Shaping a minibinder against a DSBA-like protein

The target is a DSBA-like thioredoxin domain-containing protein from Pseudomonadota, and the binder is a 72-residue miniprotein. Every structure and every shift in binding described here comes from computation, with no experiment to confirm it.

Target sequence: MKLHYFYDPLCGWCYAAAPLANAAAEMLPLQLHGGGLMSGRVIDAQFRDYVLPHDARIARLSKQIFGDAYKDGLLKQVGTVLDSAPPITAVLTAEQLDGRGLAMLAQLQKAHYVDGKKVSQRAVLFSLAAQAGYDVERFNAVFDTLAGSGCDKHIAQSRRLMAQYQASGFPTFLLEKNGRFRQLDHHAFYGNPDAWRDALRQWL

Starting design: MLRKLVIEGYTLEEARYGKDDNEIISAQFRDPDGNSEWIWFWQNDPDPDPIDEKLKKFVKDQFRAELKRRKR

This is the structural model for those sequences.
């Protein structure tokens, strides 16, 4: 029995779902499927004006914190490029090294949405890995084996699985039990991880 | 790949694709009042704007047709 979590590090609703993903990982094996929401999206004033109201709605529903360094720092740094592949590669690297991909994802989401860090940049990712206690040289070596084509294959596989099970986007929770697959409707549980845990106990 | 699509007064200004142009990632529309509307094809919003869903479906249909033409 396993829960498949389809996510993107730069997806606001995946940040909303982070407490739900963490709670699920305490109860059953969680498999991470990075999906690639952003491909070279350049931050400009129109982008900032569009996302801020959506972020506010996410914050109200999920109780997740969006920091001033993100809202007034990162989002005002015109020309900054948002690309999901580098932070997905960091999650894959942490998972391969010691199975802590979800912890890396949580750290990346905090770095982006709270601290306004440029998590699409390798230097930032390696700094975050050091803060997490990884040997940076070893992290970098594994990261380099996964970057590019390895991450692209992972993303392509995530999207093939989503198409197979009619999952349309991120986040998606897909329960695998006794060879059967069922999407779990997590939407009612944003901001309510205890209710989510109770629901998981019933579904598992 | 997709160009000058217009639906209900919204004009497609930009589309972004995944690698090898096999998947559409996002689209930016201009509405009749000149405001931008971004469509994120891979983000699940629990309460999406109905116009965003219409635009998403329209673009998906056109993109699917274009992919079929490329394979012939």
């Amino acid at each position: 029995m396993k829960l498949h979590y389809f996510y993107d590090p730069l997806c606001g609703w995946c940040y909303a779902a982070a407490p739900l993903a963490n709670a699920a990982a305490e109860m059953l094996p969680l498999q991470l499927h990075g999906g690639g929401l952003m491909s070279g999206r350049v931050i400009d004033a129109q982008f900032r004006d569009y996302v801020l109201p959506h972020d506010a709605r996410i914050a109200r529903l999920s109780k997740q914190i969006f920091g001033d360094a993100y809202k007034d720092g990162l989002l005002k740094q015109v020309g900054t490029v948002l690309d999901s592949a580098p932070p997905i590669t960091a999650v894959l690297t942490a998972e391969q090294l010691d199975g802590r991909g979800l912890a890396m994802l949580a750290q990346l989401q905090k770095a982006h949405y709270v601290d306004g860090k440029k998590v699409s940049q390798r230097a930032v990712l390696f700094s975050l890995a050091a803060q997490a206690g990884y040997d940076v040289e070893r992290f970098n070596a594994v990261f380099d084996t996964l970057a590019g084509s390895g991450c692209d294959k992972h993303i392509a596989q995530s999207r093939r699985l989503m198409a197979q099970y009619q999952a349309s986007g991120f986040p998606t929770f897909l329960l695998e039990k006794n060879g059967r697959f069922r999407q779990l409707d997590h939407h009612a549980f944003y901001g309510n991880p205890d209710a989510w845990r109770d629901a998981l106990r019933q579904w598992l | 790949m997709l160009r000058k699509l217009v639906i209900e007064g919204y004009t497609l200004e930009e589309a972004r694709y995944g690698k090898d142009d096999n998947e559409i990632i996002s689209a930016q529309f201009r509405d009749p009042d000149g405001n931008s509307e971004w469509i994120w094809f891979w983000q699940n919003d629990p309460d999406p704007d109905p116009i965003d869903e219409k635009l998403k479906k329209f673009v998906k249909d056109q993109f699917r047709a274009e992919l079929k033409r490329r394979k012939r």

The starting design sits on the target with a sheet and its loops. On the third strand, binder W38 and W40 cover a largely hydrophobic patch around target F47. In the following loop, binder W42 and N44 form backbone hydrogen bonds with target F170, D45 pairs with target R57, and P46 rests on target W13, H187 and Y190. Another loop reaches target D152 and R159.

Each design below swaps residues in the template, meaning the best binder so far, and is compared with it.

1. W38->F with Q43->M has a strongly negative predicted effect. In the template, W38 lies against target Q46, F47 and Y50, while Q43 touches target C11 and W13 and hydrogen-bonds to the G12 backbone. The variant cannot be placed reliably, so its contacts are unknown and neither swap can be singled out.

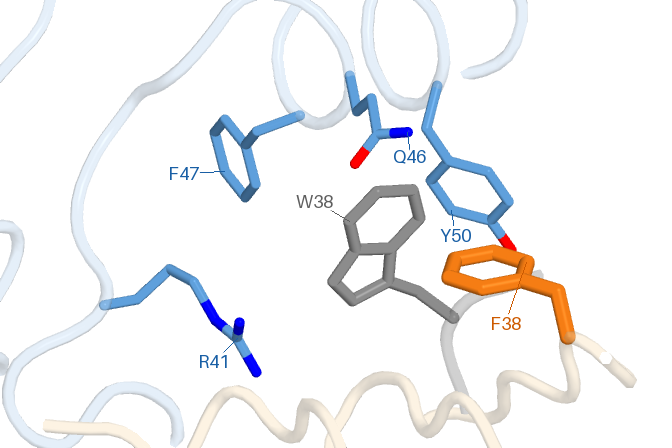
W38->F near target R41, Q46, F47 and Y50, with the variant laid onto the earlier pose; the old side chain is gray, the new one orange and target residues blue. The close-ups each come from a single predicted structure, whose polar contacts are dashed; the description keeps to bonds found in a majority of the models.

2. With D20->Y, W38->F and W42->Q, the modelled interaction gets stronger. D20 had no lasting contact, but Y20 lies against target G36, D152 and I155 and hydrogen-bonds to D152. Q42 keeps the backbone bond to target F170 and replaces packing on target R159 with a hydrogen bond. F38 touches target R41, Q46 and Y50, and binder D21 takes over from E23 as the salt-bridge partner of R159. The credit cannot be divided, and all three swaps enter the template.

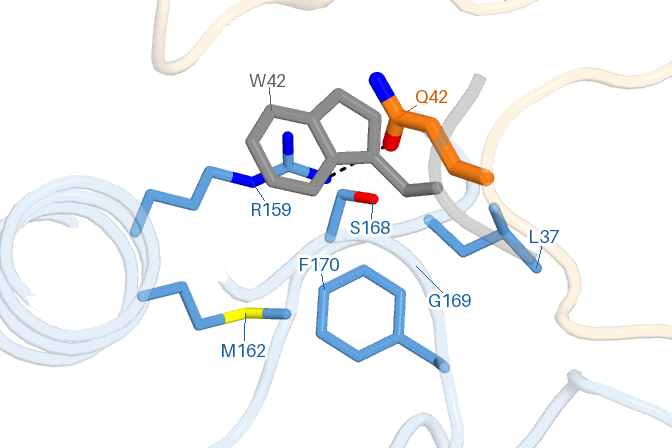
W42->Q beside target R159, M162 and F170.

3. Y20->R plus I39->R is expected to hurt badly. The swaps remove the tyrosine that engages target D152 and I155 and put a charge where I39 only grazed target Y50. No dependable pose emerges to show which matters more.

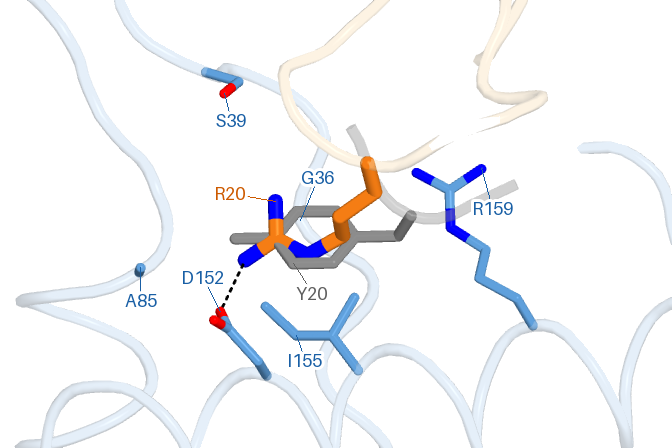
Y20->R near target G36, D152, I155 and R159.

4. For K19->W and Y20->R, the predicted effect is negative. K19 had a salt bridge with target D152, which W19 merely brushes, and R20 finds no stable partner. Binder E23 also replaces D21 at target R159. Arginine might seem a natural match for D152, but a nearby opposite charge does not guarantee a salt bridge.

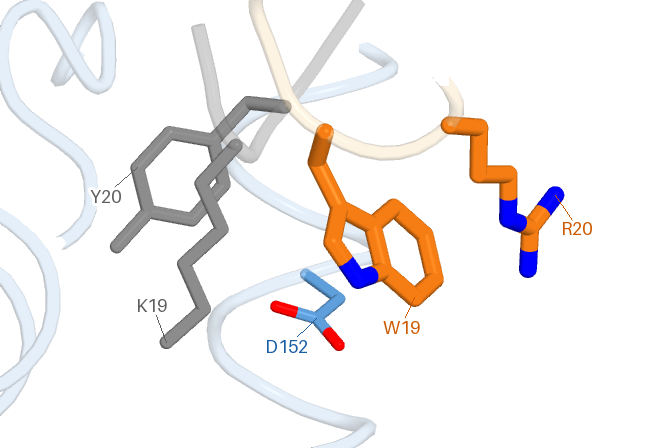
Y20->R and K19->W near target D152, with the old binder laid onto the new pose.

5. W40->I leaves predicted binding about the same. Tryptophan lay against target R41 and Y50, whereas isoleucine loses R41, stays on Y50 and adds a hydrogen bond to it from the binder's backbone. A smaller hydrophobic side chain appears adequate here, though the template keeps W40.

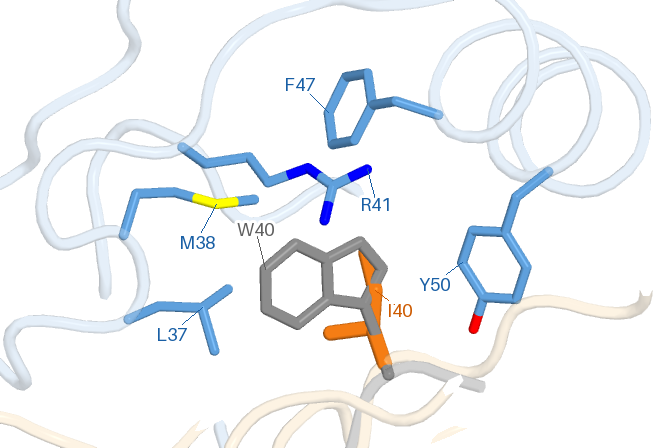
W40->I among target L37, M38, R41, F47 and Y50.

6. The modelled interaction gets weaker with Y20->F. The ring still meets target D152 and I155, but the hydrogen bond to D152 and the contact with target G36 disappear. Since only a hydroxyl is removed, this suggests that tyrosine contributes a polar anchor as well as its ring.

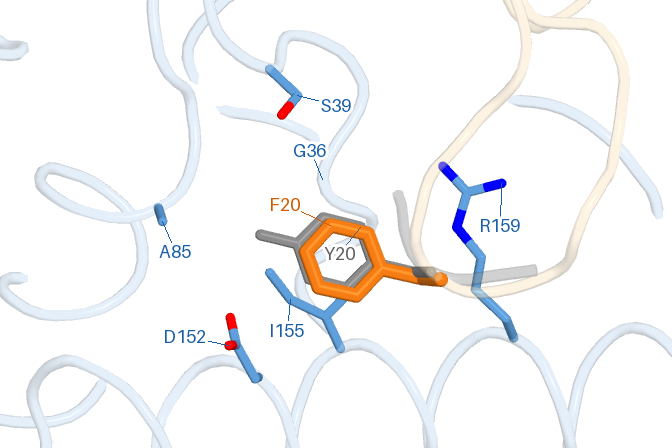
Y20->F beside target G36, D152 and I155.

7. Q42->H is expected to hurt. Histidine preserves the backbone bond and packing with target F170 but loses the hydrogen bond to target R159. Glutamine's flexible amide probably presents an acceptor to the arginine more easily than a rigid ring can.

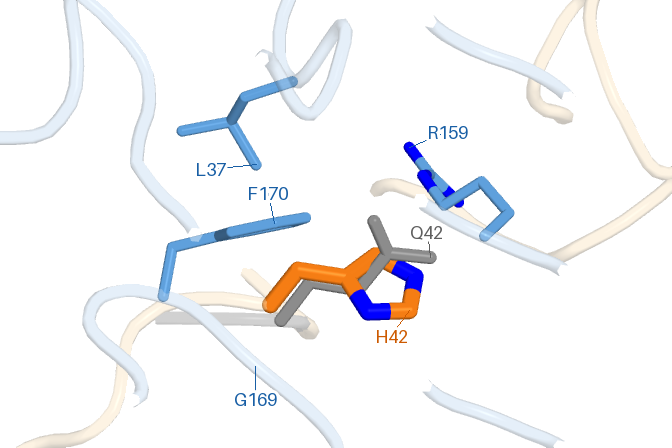
Q42->H near target R159 and F170.

8. D45->E has an essentially neutral predicted effect. Either acid rests on target W13 and forms a salt bridge with target R57, so the extra methylene seems to be accommodated. Neighbouring contacts rearrange a little, and D45 stays in the template.

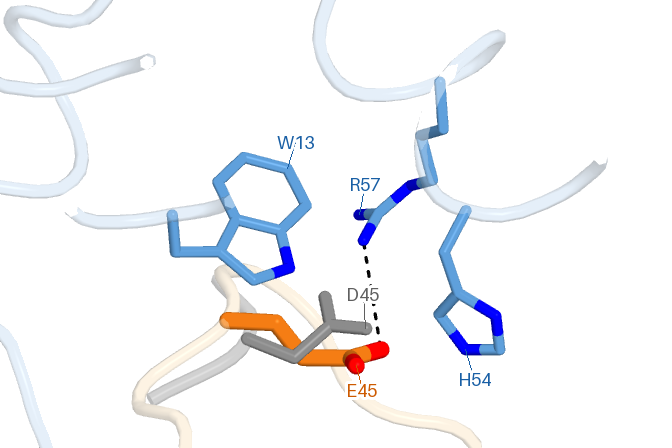
D45->E beside target W13, H54 and R57.

9. Combining F38->L, Q42->V and N44->Y makes the modelled interaction much weaker, and no trustworthy pose is found. In the template, F38 lies on target Y50, Q42 bonds to target R159, and N44 hydrogen-bonds to target T172 and the backbone of S168, G169 and P171. Valine has no polar group to offer, and tyrosine may be too large for the asparagine's niche, but the cause is unresolved.

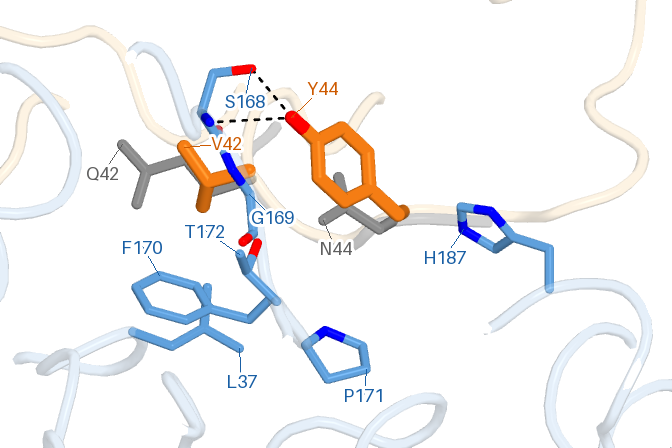
N44->Y and Q42->V along target S168, G169, F170, P171 and T172.

10. The predicted effect of K19->M, I25->E and D45->W is negative. M19 gives up the salt bridge with target D152 and touches target S39. W45 stays on target W13 and reaches H54, but cannot pair with R57. E25, like the isoleucine before it, only skims the surface near target L37. The binder shifts and Y20 loses its bond to D152, so the new packing apparently fails to repay the lost polar contacts.

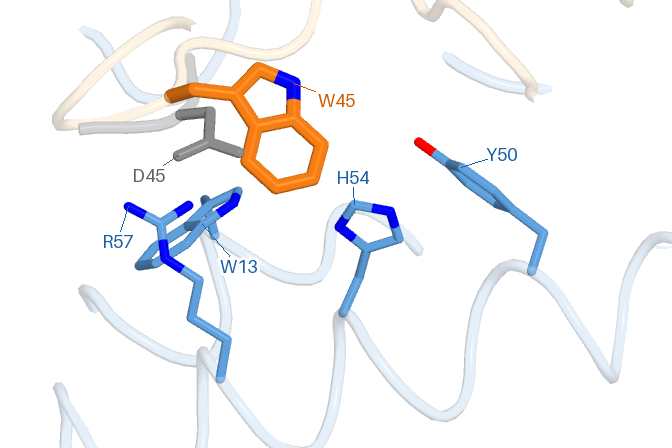
D45->W near target W13, H54 and R57.

11. F38->M is expected to help. Methionine retains the contacts with target R41, Q46 and Y50 and adds F47, perhaps because a flexible chain follows this surface better than a ring. At target Q46, packing by binder S36 replaces a hydrogen bond from binder Q28. M38 joins the template.

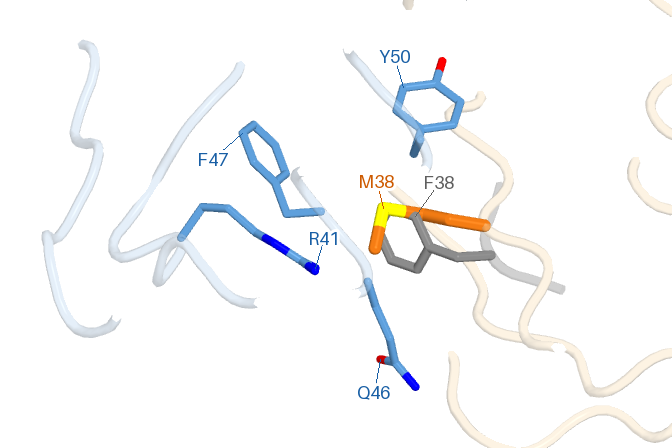
F38->M against target R41, Q46, F47 and Y50.

12. With M38->W, N44->M and D47->Y, the modelled interaction weakens sharply. W38 keeps only target Y50 from methionine's contacts. M44 holds the backbone bond to target F170 but loses asparagine's other hydrogen bonds along that loop. Y47 gains packing on target L61, where D47 hardly reached target R57, yet this evidently does not offset the losses.

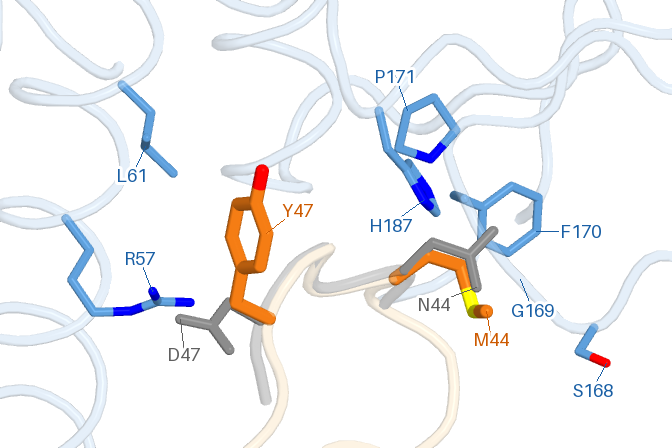
N44->M and D47->Y near target R57, L61, S168, G169, F170 and P171.

13. D21->N, R30->Q and D47->K together have a negative predicted effect. Neutral N21 loses the salt bridge with target R159, although binder E23 forms one instead. Position 30 has no lasting contact before or after, and K47 brings a positive charge to the fringe of target R57. Removing acids near these arginines is a plausible cause, but no swap is isolated.

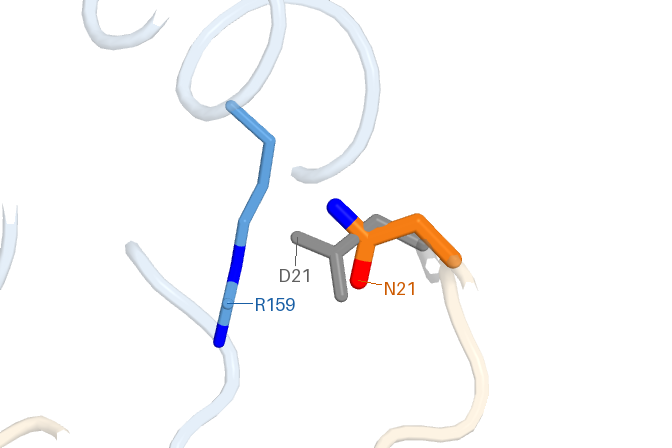
D21->N beside target R159.

14. For G18->S with Q43->M, the predicted effect is positive. M43 keeps glutamine's contacts with target C11 and L37 and extends to Y50, a setting that should suit a nonpolar chain. S18 just grazes target R159, where glycine had no steady contact, and binder N44 loses its bond to target T172. The contacts point toward M43, though serine may contribute, and both enter the template.

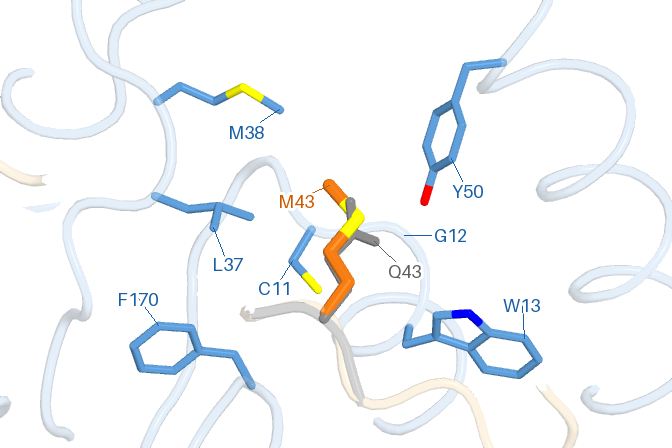
Q43->M among target C11, W13, L37 and Y50.

15. M38->F is expected to hurt severely. Methionine lay on target Q46, F47 and Y50, and with phenylalanine the binder has no reliable pose. F38 was tolerated alongside Q43 in design 2, but fares poorly alongside M43 both here and in design 1, hinting that the two positions depend on each other.

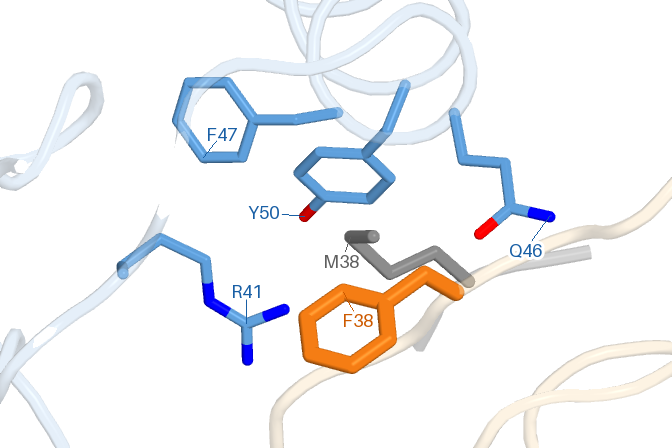
M38->F near target R41, Q46, F47 and Y50, with the variant laid onto the earlier pose.

16. The modelled interaction gets far weaker with Y20->T, M38->W and W40->F. Short T20 loses target D152 and I155. W38 stays on target F47 and Y50, trading Q46 for R41 and gaining a backbone hydrogen bond to Y50. F40 lets go of target L37 and R41, while binder M43 moves from L37 and Y50 to target W13. Both the tyrosine anchor and the central packing change, so the blame may be shared.

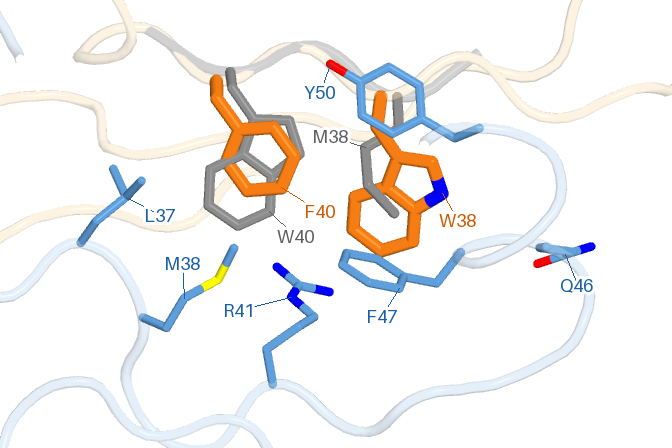
W40->F and M38->W against target L37, M38, R41, Q46, F47 and Y50.

17. I39->V has a strongly negative predicted effect. I39 makes no steady contact with the target, yet the variant has no dependable pose. Contacts do not explain this, though isoleucine might support the binder's own fold.

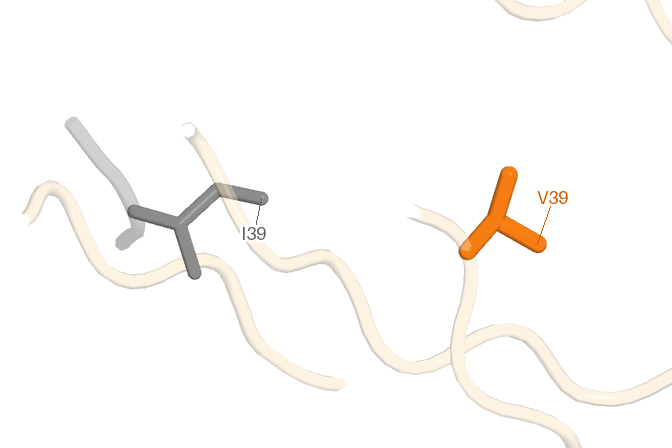
I39->V, with the variant laid onto the earlier pose and no target residue close enough to draw.

The best binder is design 14, which carries G18->S, D20->Y, W38->M, W42->Q and Q43->M. Its interface is modelled with confidence, and it is predicted to bind far better than the starting design.

Final design: MLRKLVIEGYTLEEARYSKYDNEIISAQFRDPDGNSEMIWFQMNDPDPDPIDEKLKKFVKDQFRAELKRRKR

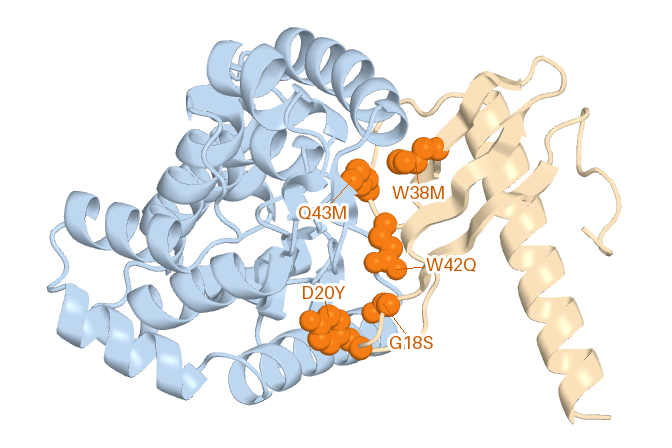
The whole final complex, with the target pale blue, the binder pale orange and side chains that differ from the start as orange spheres.

For this target, the predictions favor a hydrophobic centre flanked by specific polar contacts. Methionines at binder positions 38 and 43 suit the surface spanning target C11, L37, F47 and Y50. Position 40 completes the centre with tryptophan, though isoleucine did about as well in an earlier template. At the edge, the models prefer tyrosine at 20 for target D152 and I155, and glutamine at 42 for target R159. The best design also keeps D21 against R159, N44 along the target's F170 loop, P46 on target W13, and an acid at 45 for target R57, where either length seems acceptable.

The predictions argue against removing the hydroxyl at 20, placing histidine at 42, pairing F38 with M43, or shortening I39. Trading N44 or the acids for bulky or neutral residues also looks unfavorable, although that evidence comes only from combined swaps.